# Mutating an antibody Fv against a copper-exporting ATPase

The target is a sequence from the putative copper-exporting P-type ATPase A of Methanosarcinaceae.

Target sequence: MTQEIININGMMCGHCQATVEKAIKAVKGVKNVKVDLEKKQAAVEYDDAATDMSKIKKAVTDAGYEVVV

Starting Fv: VH: EVQLVESGGGLVQPGGSLRLSCAASGFTRPIPIMHWVRQAPGKGLEWVASIHLIVGLIYYADSVKGRFTISADTSKNTAYLQMNSLRAEDTAVYYCARWGGDPSNDELDIYWGQGTLVTVSS VL: DIQMTQSPSSLSASVGDRVTITCRASQSVRTRLAWYQQKPGKAPKLLIYSASTLQSGVPSRFSGSRSGTDFTLTISSLQPEDFATYYCQQYWDLPLTFGQGTKVEIK

The two are predicted to dock like this:
Amino acid sequence: MTQEIININGMMCGHCQATVEKAIKAVKGVKNVKVDLEKKQAAVEYDDAATDMSKIKKAVTDAGYEVVV
Amino acid sequence: EVQLVESGGGLVQPGGSLRLSCAASGFTRPIPIMHWVRQAPGKGLEWVASIHLIVGLIYYADSVKGRFTISADTSKNTAYLQMNSLRAEDTAVYYCARWGGDPSNDELDIYWGQGTLVTVSS
Amino acid sequence: DIQMTQSPSSLSASVGDRVTITCRASQSVRTRLAWYQQKPGKAPKLLIYSASTLQSGVPSRFSGSRSGTDFTLTISSLQPEDFATYYCQQYWDLPLTFGQGTKVEIK
Repeated sequence: MTQEIININGMMCGHCQATVEKAIKAVKGVKNVKVDLEKKQAAVEYDDAATDMSKIKKAVTDAGYEVVV
Repeated sequence: EVQLVESGGGLVQPGGSLRLSCAASGFTRPIPIMHWVRQAPGKGLEWVASIHLIVGLIYYADSVKGRFTISADTSKNTAYLQMNSLRAEDTAVYYCARWGGDPSNDELDIYWGQGTLVTVSS
Repeated sequence: DIQMTQSPSSLSASVGDRVTITCRASQSVRTRLAWYQQKPGKAPKLLIYSASTLQSGVPSRFSGSRSGTDFTLTISSLQPEDFATYYCQQYWDLPLTFGQGTKVEIK
């Protein structure tokens, strides 16, 4: 299991948090996700045999949020 | 300029239906969530429903769940609130609201429409 | 659900007075708290977001602060245009919730 942090802009409220968590959790191979609105981050635990950070970051941008490198 | 314009309010009998619209214009980098908030005469503000305009994730207040349906038509840049089985306690001014600006620069605002009055009365 | 308890429900004040309105959250909302001003027949106007960040175009006599779950809106020297109703609102968690409002009236 790999654990990574994604920095995300544009998350303002609990609805944003819920949307990003749902979008990331829907990616095959993601086991856990926790969004922190204050830190502007998502902490993600995933199986690197099933997925990668590129797919997870795409789920965030497809939901209308900006991933910060 | 940013605008939100509500329409569709009016007088309706208990058990009736109305459909509210919220037309948005002038947003350059909006947060993709639209909110409906209502205010009964002489009362405070109550959140009603929200929709994520891209993903379609929807939330309702318990007081309206099962009776109201929020939706959006992105081609018309418009959100809707279909209100069924209306009750006297649904009488309120209904506002739509949306966050805008650039959160990366701490330039945030929330924009409100002018409101549309819904009166549920025999 | 996070309850926002706002106090006082109303107050009377004179032009030039210092006014303080408080809002308490039943659970932590971190800094995701907004203050609105609303005049009769108008939509709410954002004054402060993120607990203490003054919205662009809002006069510097308005300020916000946070101590844990307690939030304060202060008007340092009340002006005639400040007679209105004020609401706090948390946007940390769903459902989004407002305080019940504080009406500021002329004395």

Numbering is sequential along each chain. Binder residues are marked VH or VL, and all others belong to the target. Every structure and outcome here comes from computational prediction and evaluation of the interface, not from measurement.

The starting design sits over the target's Met12–Cys13 loop and the helix that follows. VH Ile33, Leu57 and Tyr59 gather around His15, while VH His52 hydrogen-bonds to Tyr65 and the Ala63 backbone. VL Tyr91 lies against Met12 and Cys13, and CDR-L1 meets the Leu37–Glu38 loop. This is the first working design, against which mutations are compared until one improves on it.

## Trial 1: VH I33H

With VH I33H, the Fv is predicted to bind far worse. VH Ile33 packs against His15 and Cys16, whereas the histidine variant yields no reliable pose. A polar ring may be a poor substitute for branched hydrocarbon here.

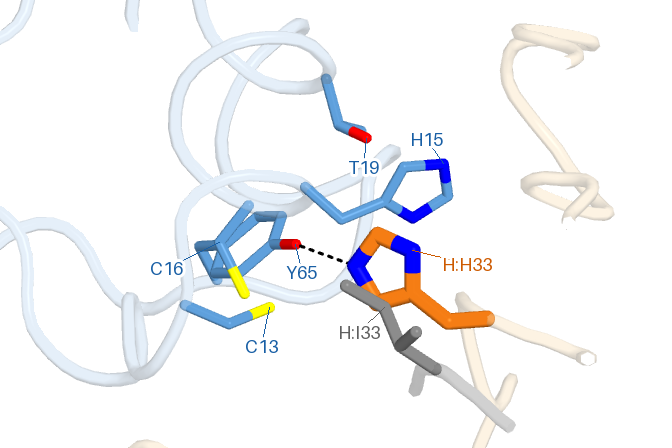
VH I33H near Cys13, His15, Cys16, Thr19 and Tyr65, with the old side chain gray, the new one orange and target residues blue. The close-ups each come from a single predicted structure, whose polar contacts are dashed; the text follows the consensus of the predictions, so the two can differ.

## Trial 2: VH L57H

VH L57H is predicted to bind much worse. VH Leu57 lies along the helix, touching His15, Ala18, Thr19 and Lys22, and its backbone hydrogen-bonds to His15. The variant cannot be placed with confidence, so which contacts suffer is unknown.

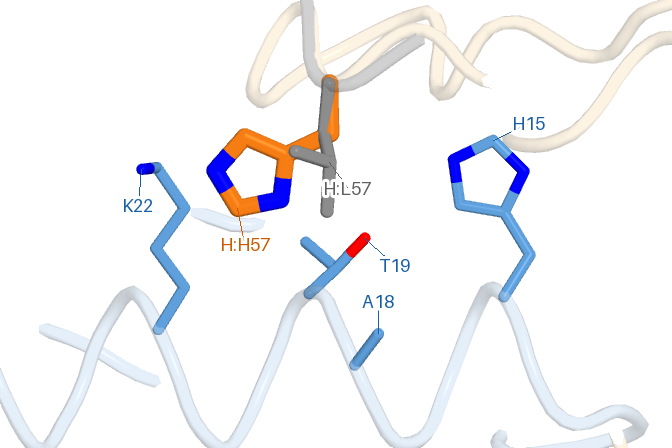
VH L57H laid onto the earlier design's pose, with His15, Ala18, Thr19 and Lys22.

## Trial 3: VL L94M

VL L94M is predicted to bind better and joins the working design. The leucine in CDR-L3 touches Gly14 and His15, but the methionine meets only His15, and VH Tyr59 loses Ala18. A flexible chain may settle more comfortably here, though the contacts do not explain the gain.

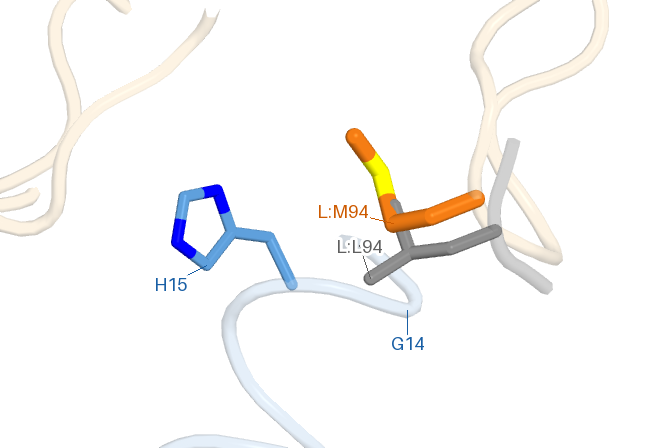
VL L94M beside Gly14 and His15.

## Trial 4: VH Y59R

Predicted binding is far worse with VH Y59R. Arginine still packs on His15, as tyrosine does, but contacts shift elsewhere: VH Ile31 loses Met12, and VL Arg32 loses its salt bridge to Glu38. A flexible, charged chain probably supports His15 less well than an aromatic ring.

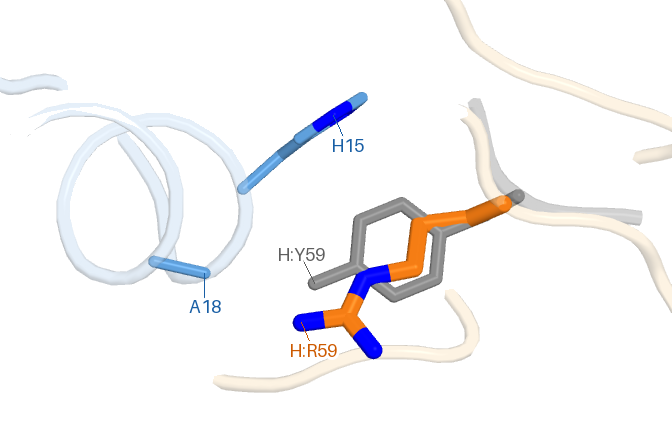
VH Y59R beside His15 and Ala18.

## Trial 5: VH I33H

Tried on the design carrying VL Met94, VH I33H is again predicted to bind far worse. This time there is a pose: histidine keeps the packing on His15 and Cys16 and adds hydrogen bonds to His15 and Tyr65. However, VH His52 loses both its hydrogen bond and its packing with Tyr65. The new bonds seem to come at a neighbor's expense.

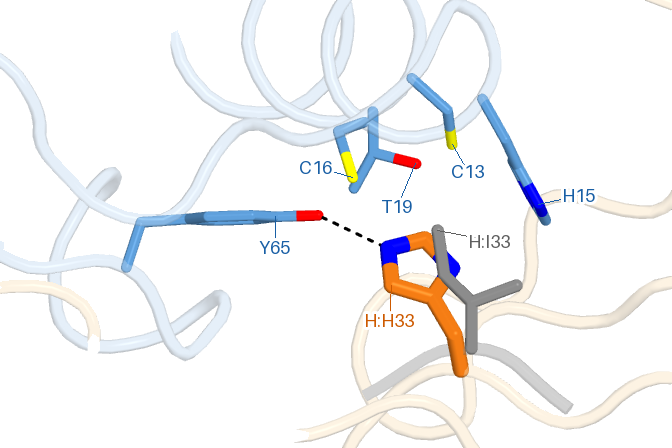
VH I33H among Cys13, His15, Cys16, Thr19 and Tyr65.

## Trial 6: VL Y91R

The VL Y91R variant is predicted to bind far worse. VL Tyr91 rests on Met12 and Cys13 and makes a backbone-to-backbone hydrogen bond with Gly14. No dependable pose emerges with arginine, whose charge plausibly suits these sulfur-containing side chains poorly.

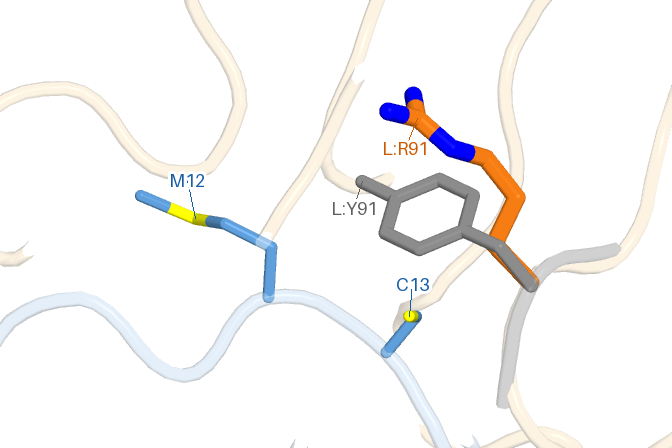
VL Y91R laid onto the earlier design's pose, with Met12 and Cys13.

## Trial 7: VH I54M

VH I54M is predicted to bind worse. Both residues pack on Ala63, and VH His52 and Val55 even gain contacts, so the cause is not evident. One possibility is that methionine gives up more freedom of movement to cover the same small patch.

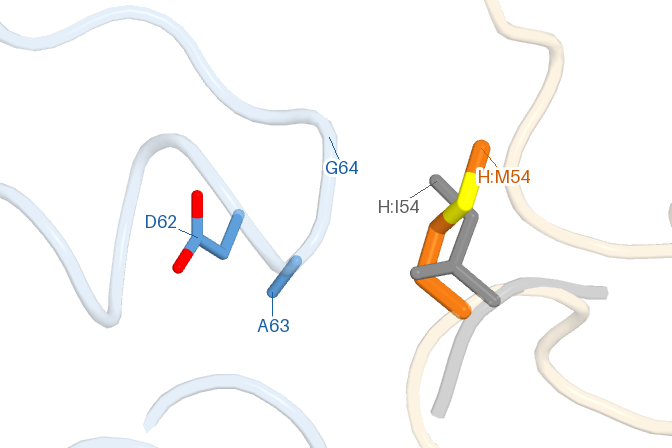
VH I54M near Asp62, Ala63 and Gly64.

## Trial 8: VH L57E

With VH L57E, the design is predicted to bind far worse. Glutamate hydrogen-bonds to Thr19 but gives up leucine's packing on His15, Ala18 and Thr19, along with the backbone bond to His15. VH Ile33 also loses Cys16, and VH His52 its packing on Tyr65. The polar contact appears to be a poor trade for a close fit along the helix.

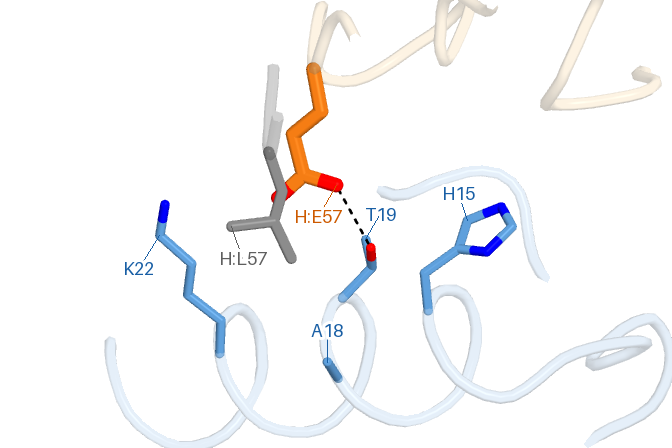
VH L57E beside His15, Ala18, Thr19 and Lys22.

## Trial 9: VH Y59L

VH Y59L is predicted to bind worse, though the drop is smaller than with arginine. Leucine keeps the packing on His15, and VH Ser50 gains a hydrogen bond to it. Since all the residues tried here touch His15, the difference may lie in the quality of that contact, with a flat ring serving best.

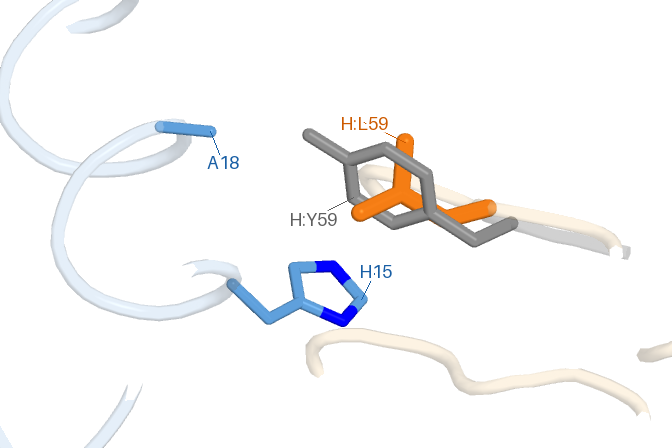
VH Y59L beside His15 and Ala18.

## Trial 10: VL R32L

The Fv is predicted to bind better with VL R32L, which is carried forward. Arginine forms a salt bridge with Glu38 and hydrogen bonds to the Met12 and Leu37 backbones. Leucine replaces these with packing on Leu37 and Glu38.

Elsewhere, VL Thr31 gains a backbone hydrogen bond to Glu38, VH Ser50 bonds to His15, and VH Tyr59 regains Ala18, while VL Trp92 loses contacts and VH Asp106 loses its salt bridge to Lys40. Charged groups are costly to strip of water, so a compact nonpolar residue may be worth more here than arginine's bonds.

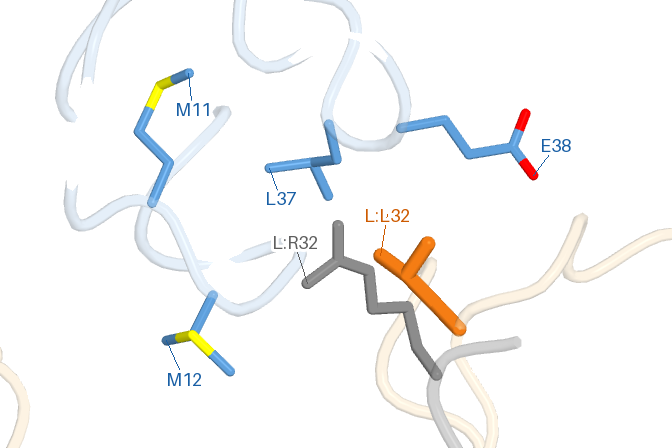
VL R32L among Met11, Met12, Leu37 and Glu38.

## Trial 11: VL L32Y

VL L32Y is predicted to bind worse than the leucine it replaces. Tyrosine packs on Met12 and Leu37 and hydrogen-bonds to the Leu37 backbone, but leaves Glu38. The VH Ser50 bond to His15 and the VH Tyr59 contact with Ala18 vanish. Both are also absent with arginine, suggesting that large residues here seat the Fv less well.

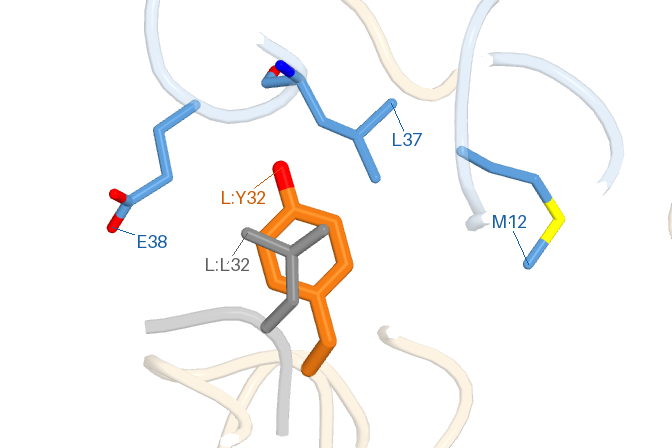
VL L32Y among Met12, Leu37 and Glu38.

## Trial 12: VH S104Y

VH S104Y is predicted to bind about as well as the working design and is not kept. The serine in CDR-H3 has no consistent target contact, while tyrosine packs on Glu66 and hydrogen-bonds to it. Such contacts may add little where water competes for the carboxylate.

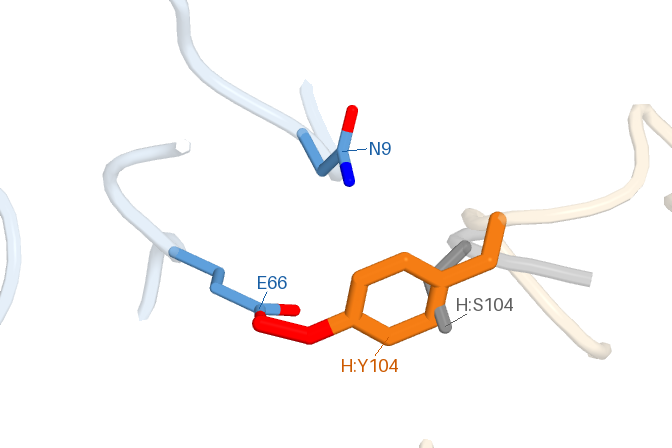
VH S104Y near Asn9 and Glu66.

## Trial 13: VH H35Y

With VH H35Y, the Fv is predicted to bind better, and the working design takes up the mutation. The histidine in CDR-H1 only grazes Cys13, whereas the longer tyrosine packs against it. Filling that space probably outweighs a new, unfavorable approach of VH Asp102 to the like-charged Glu66.

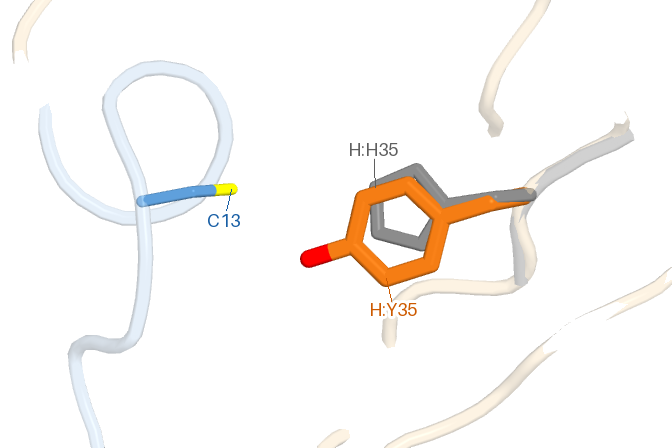
VH H35Y beside Cys13.

## Trial 14: VH S50T

Predicted binding becomes far worse with VH S50T. Threonine retains serine's hydrogen bond to His15, but VH Tyr35 loses Cys13 and VH Pro103 loses Gly10. Easing the approach of VH Asp102 to Glu66 does not compensate. The added methyl group may crowd a tight spot and displace its neighbors.

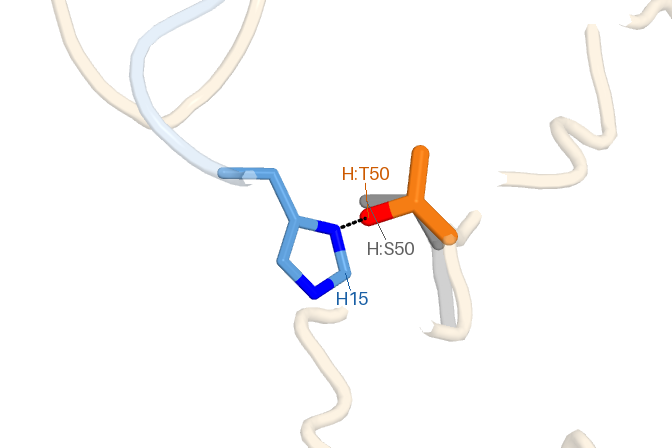
VH S50T beside His15.

## Trial 15: VH L57S

VH L57S is predicted to bind much as before, so leucine stays. Serine keeps the backbone bond to His15 and exchanges leucine's packing for hydrogen bonds to His15 and Thr19. A small polar residue can apparently serve here if it still engages His15.

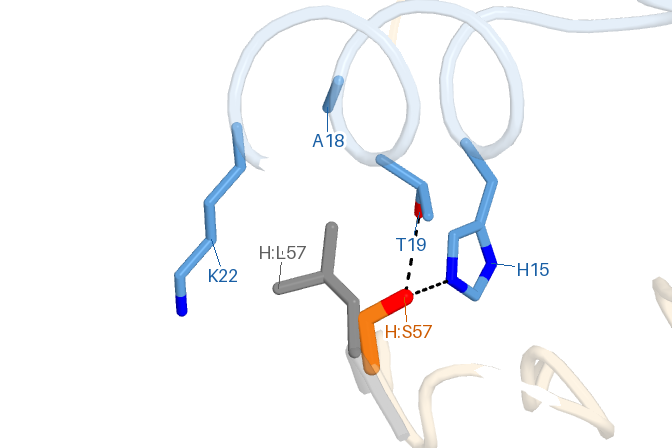
VH L57S beside His15, Ala18, Thr19 and Lys22.

## Trial 16: VH P103N

VH P103N leaves predicted binding essentially unchanged and is set aside. Proline touches Asn9 and Gly10, and asparagine only Asn9, suggesting that the Gly10 contact contributes little.

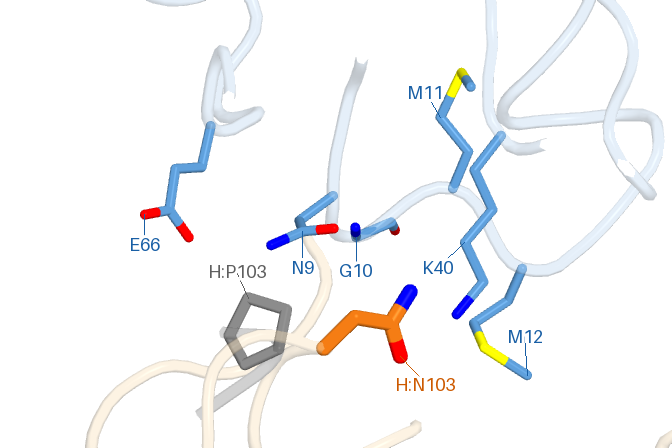
VH P103N near Asn9, Gly10, Met11, Met12, Lys40 and Glu66.

## Trial 17: VH L57K

The VH L57K variant is predicted to bind worse. Lysine preserves the backbone bond to His15 and the packing on Ala18 and Thr19, but its side chain no longer meets His15. That loss, perhaps with repulsion from nearby Lys22, could account for the decline.

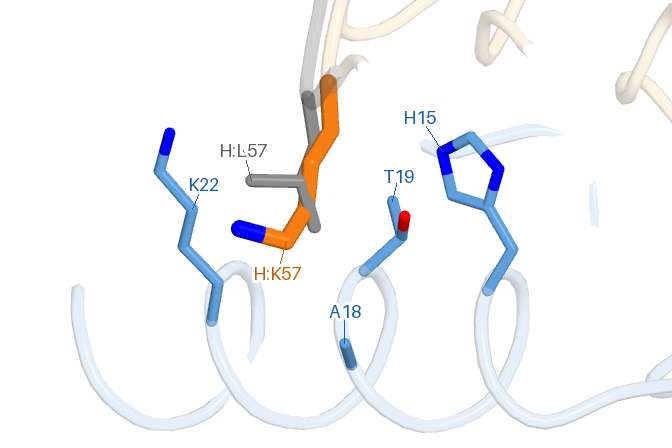
VH L57K beside His15, Ala18, Thr19 and Lys22.

## The resulting design

The best design carries VL L94M, VL R32L and VH H35Y. It is predicted to bind far better than the starting Fv, with a confidently modelled interface.

Final Fv: VH: EVQLVESGGGLVQPGGSLRLSCAASGFTRPIPIMYWVRQAPGKGLEWVASIHLIVGLIYYADSVKGRFTISADTSKNTAYLQMNSLRAEDTAVYYCARWGGDPSNDELDIYWGQGTLVTVSS VL: DIQMTQSPSSLSASVGDRVTITCRASQSVRTLLAWYQQKPGKAPKLLIYSASTLQSGVPSRFSGSRSGTDFTLTISSLQPEDFATYYCQQYWDMPLTFGQGTKVEIK

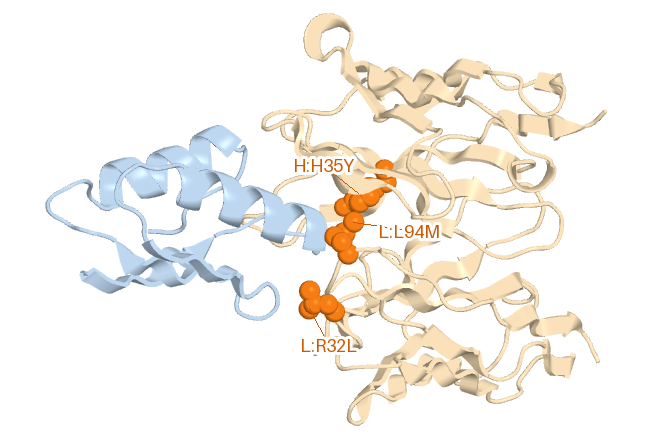
The whole final complex, with the target pale blue, the binder pale orange and side chains that differ from the start as orange spheres.

## What this target wants from a binder

The predictions favor a close, largely uncharged fit around Met12 through Cys16. Tyrosines at VH 35 and VL 91 cover Cys13. His15 is surrounded by a branched hydrophobic residue at VH 33, a small hydroxyl at VH 50, an aromatic ring at VH 59 and methionine at VL 94. VH 57 accepts leucine or serine, both of which engage His15 through backbone and side chain.

Toward the edges, the models prefer isoleucine to methionine at VH 54, against Ala63, and compact leucine at VL 32, against Leu37 and Glu38. VH 103 and 104 tolerate the changes tried without benefit.

The predictions argue against charged residues at VH 57, VH 59 and VL 91, histidine at VH 33 or 57, extra bulk at VH 50, and large side chains at VL 32. A new hydrogen bond is best judged by what happens to the contacts around it.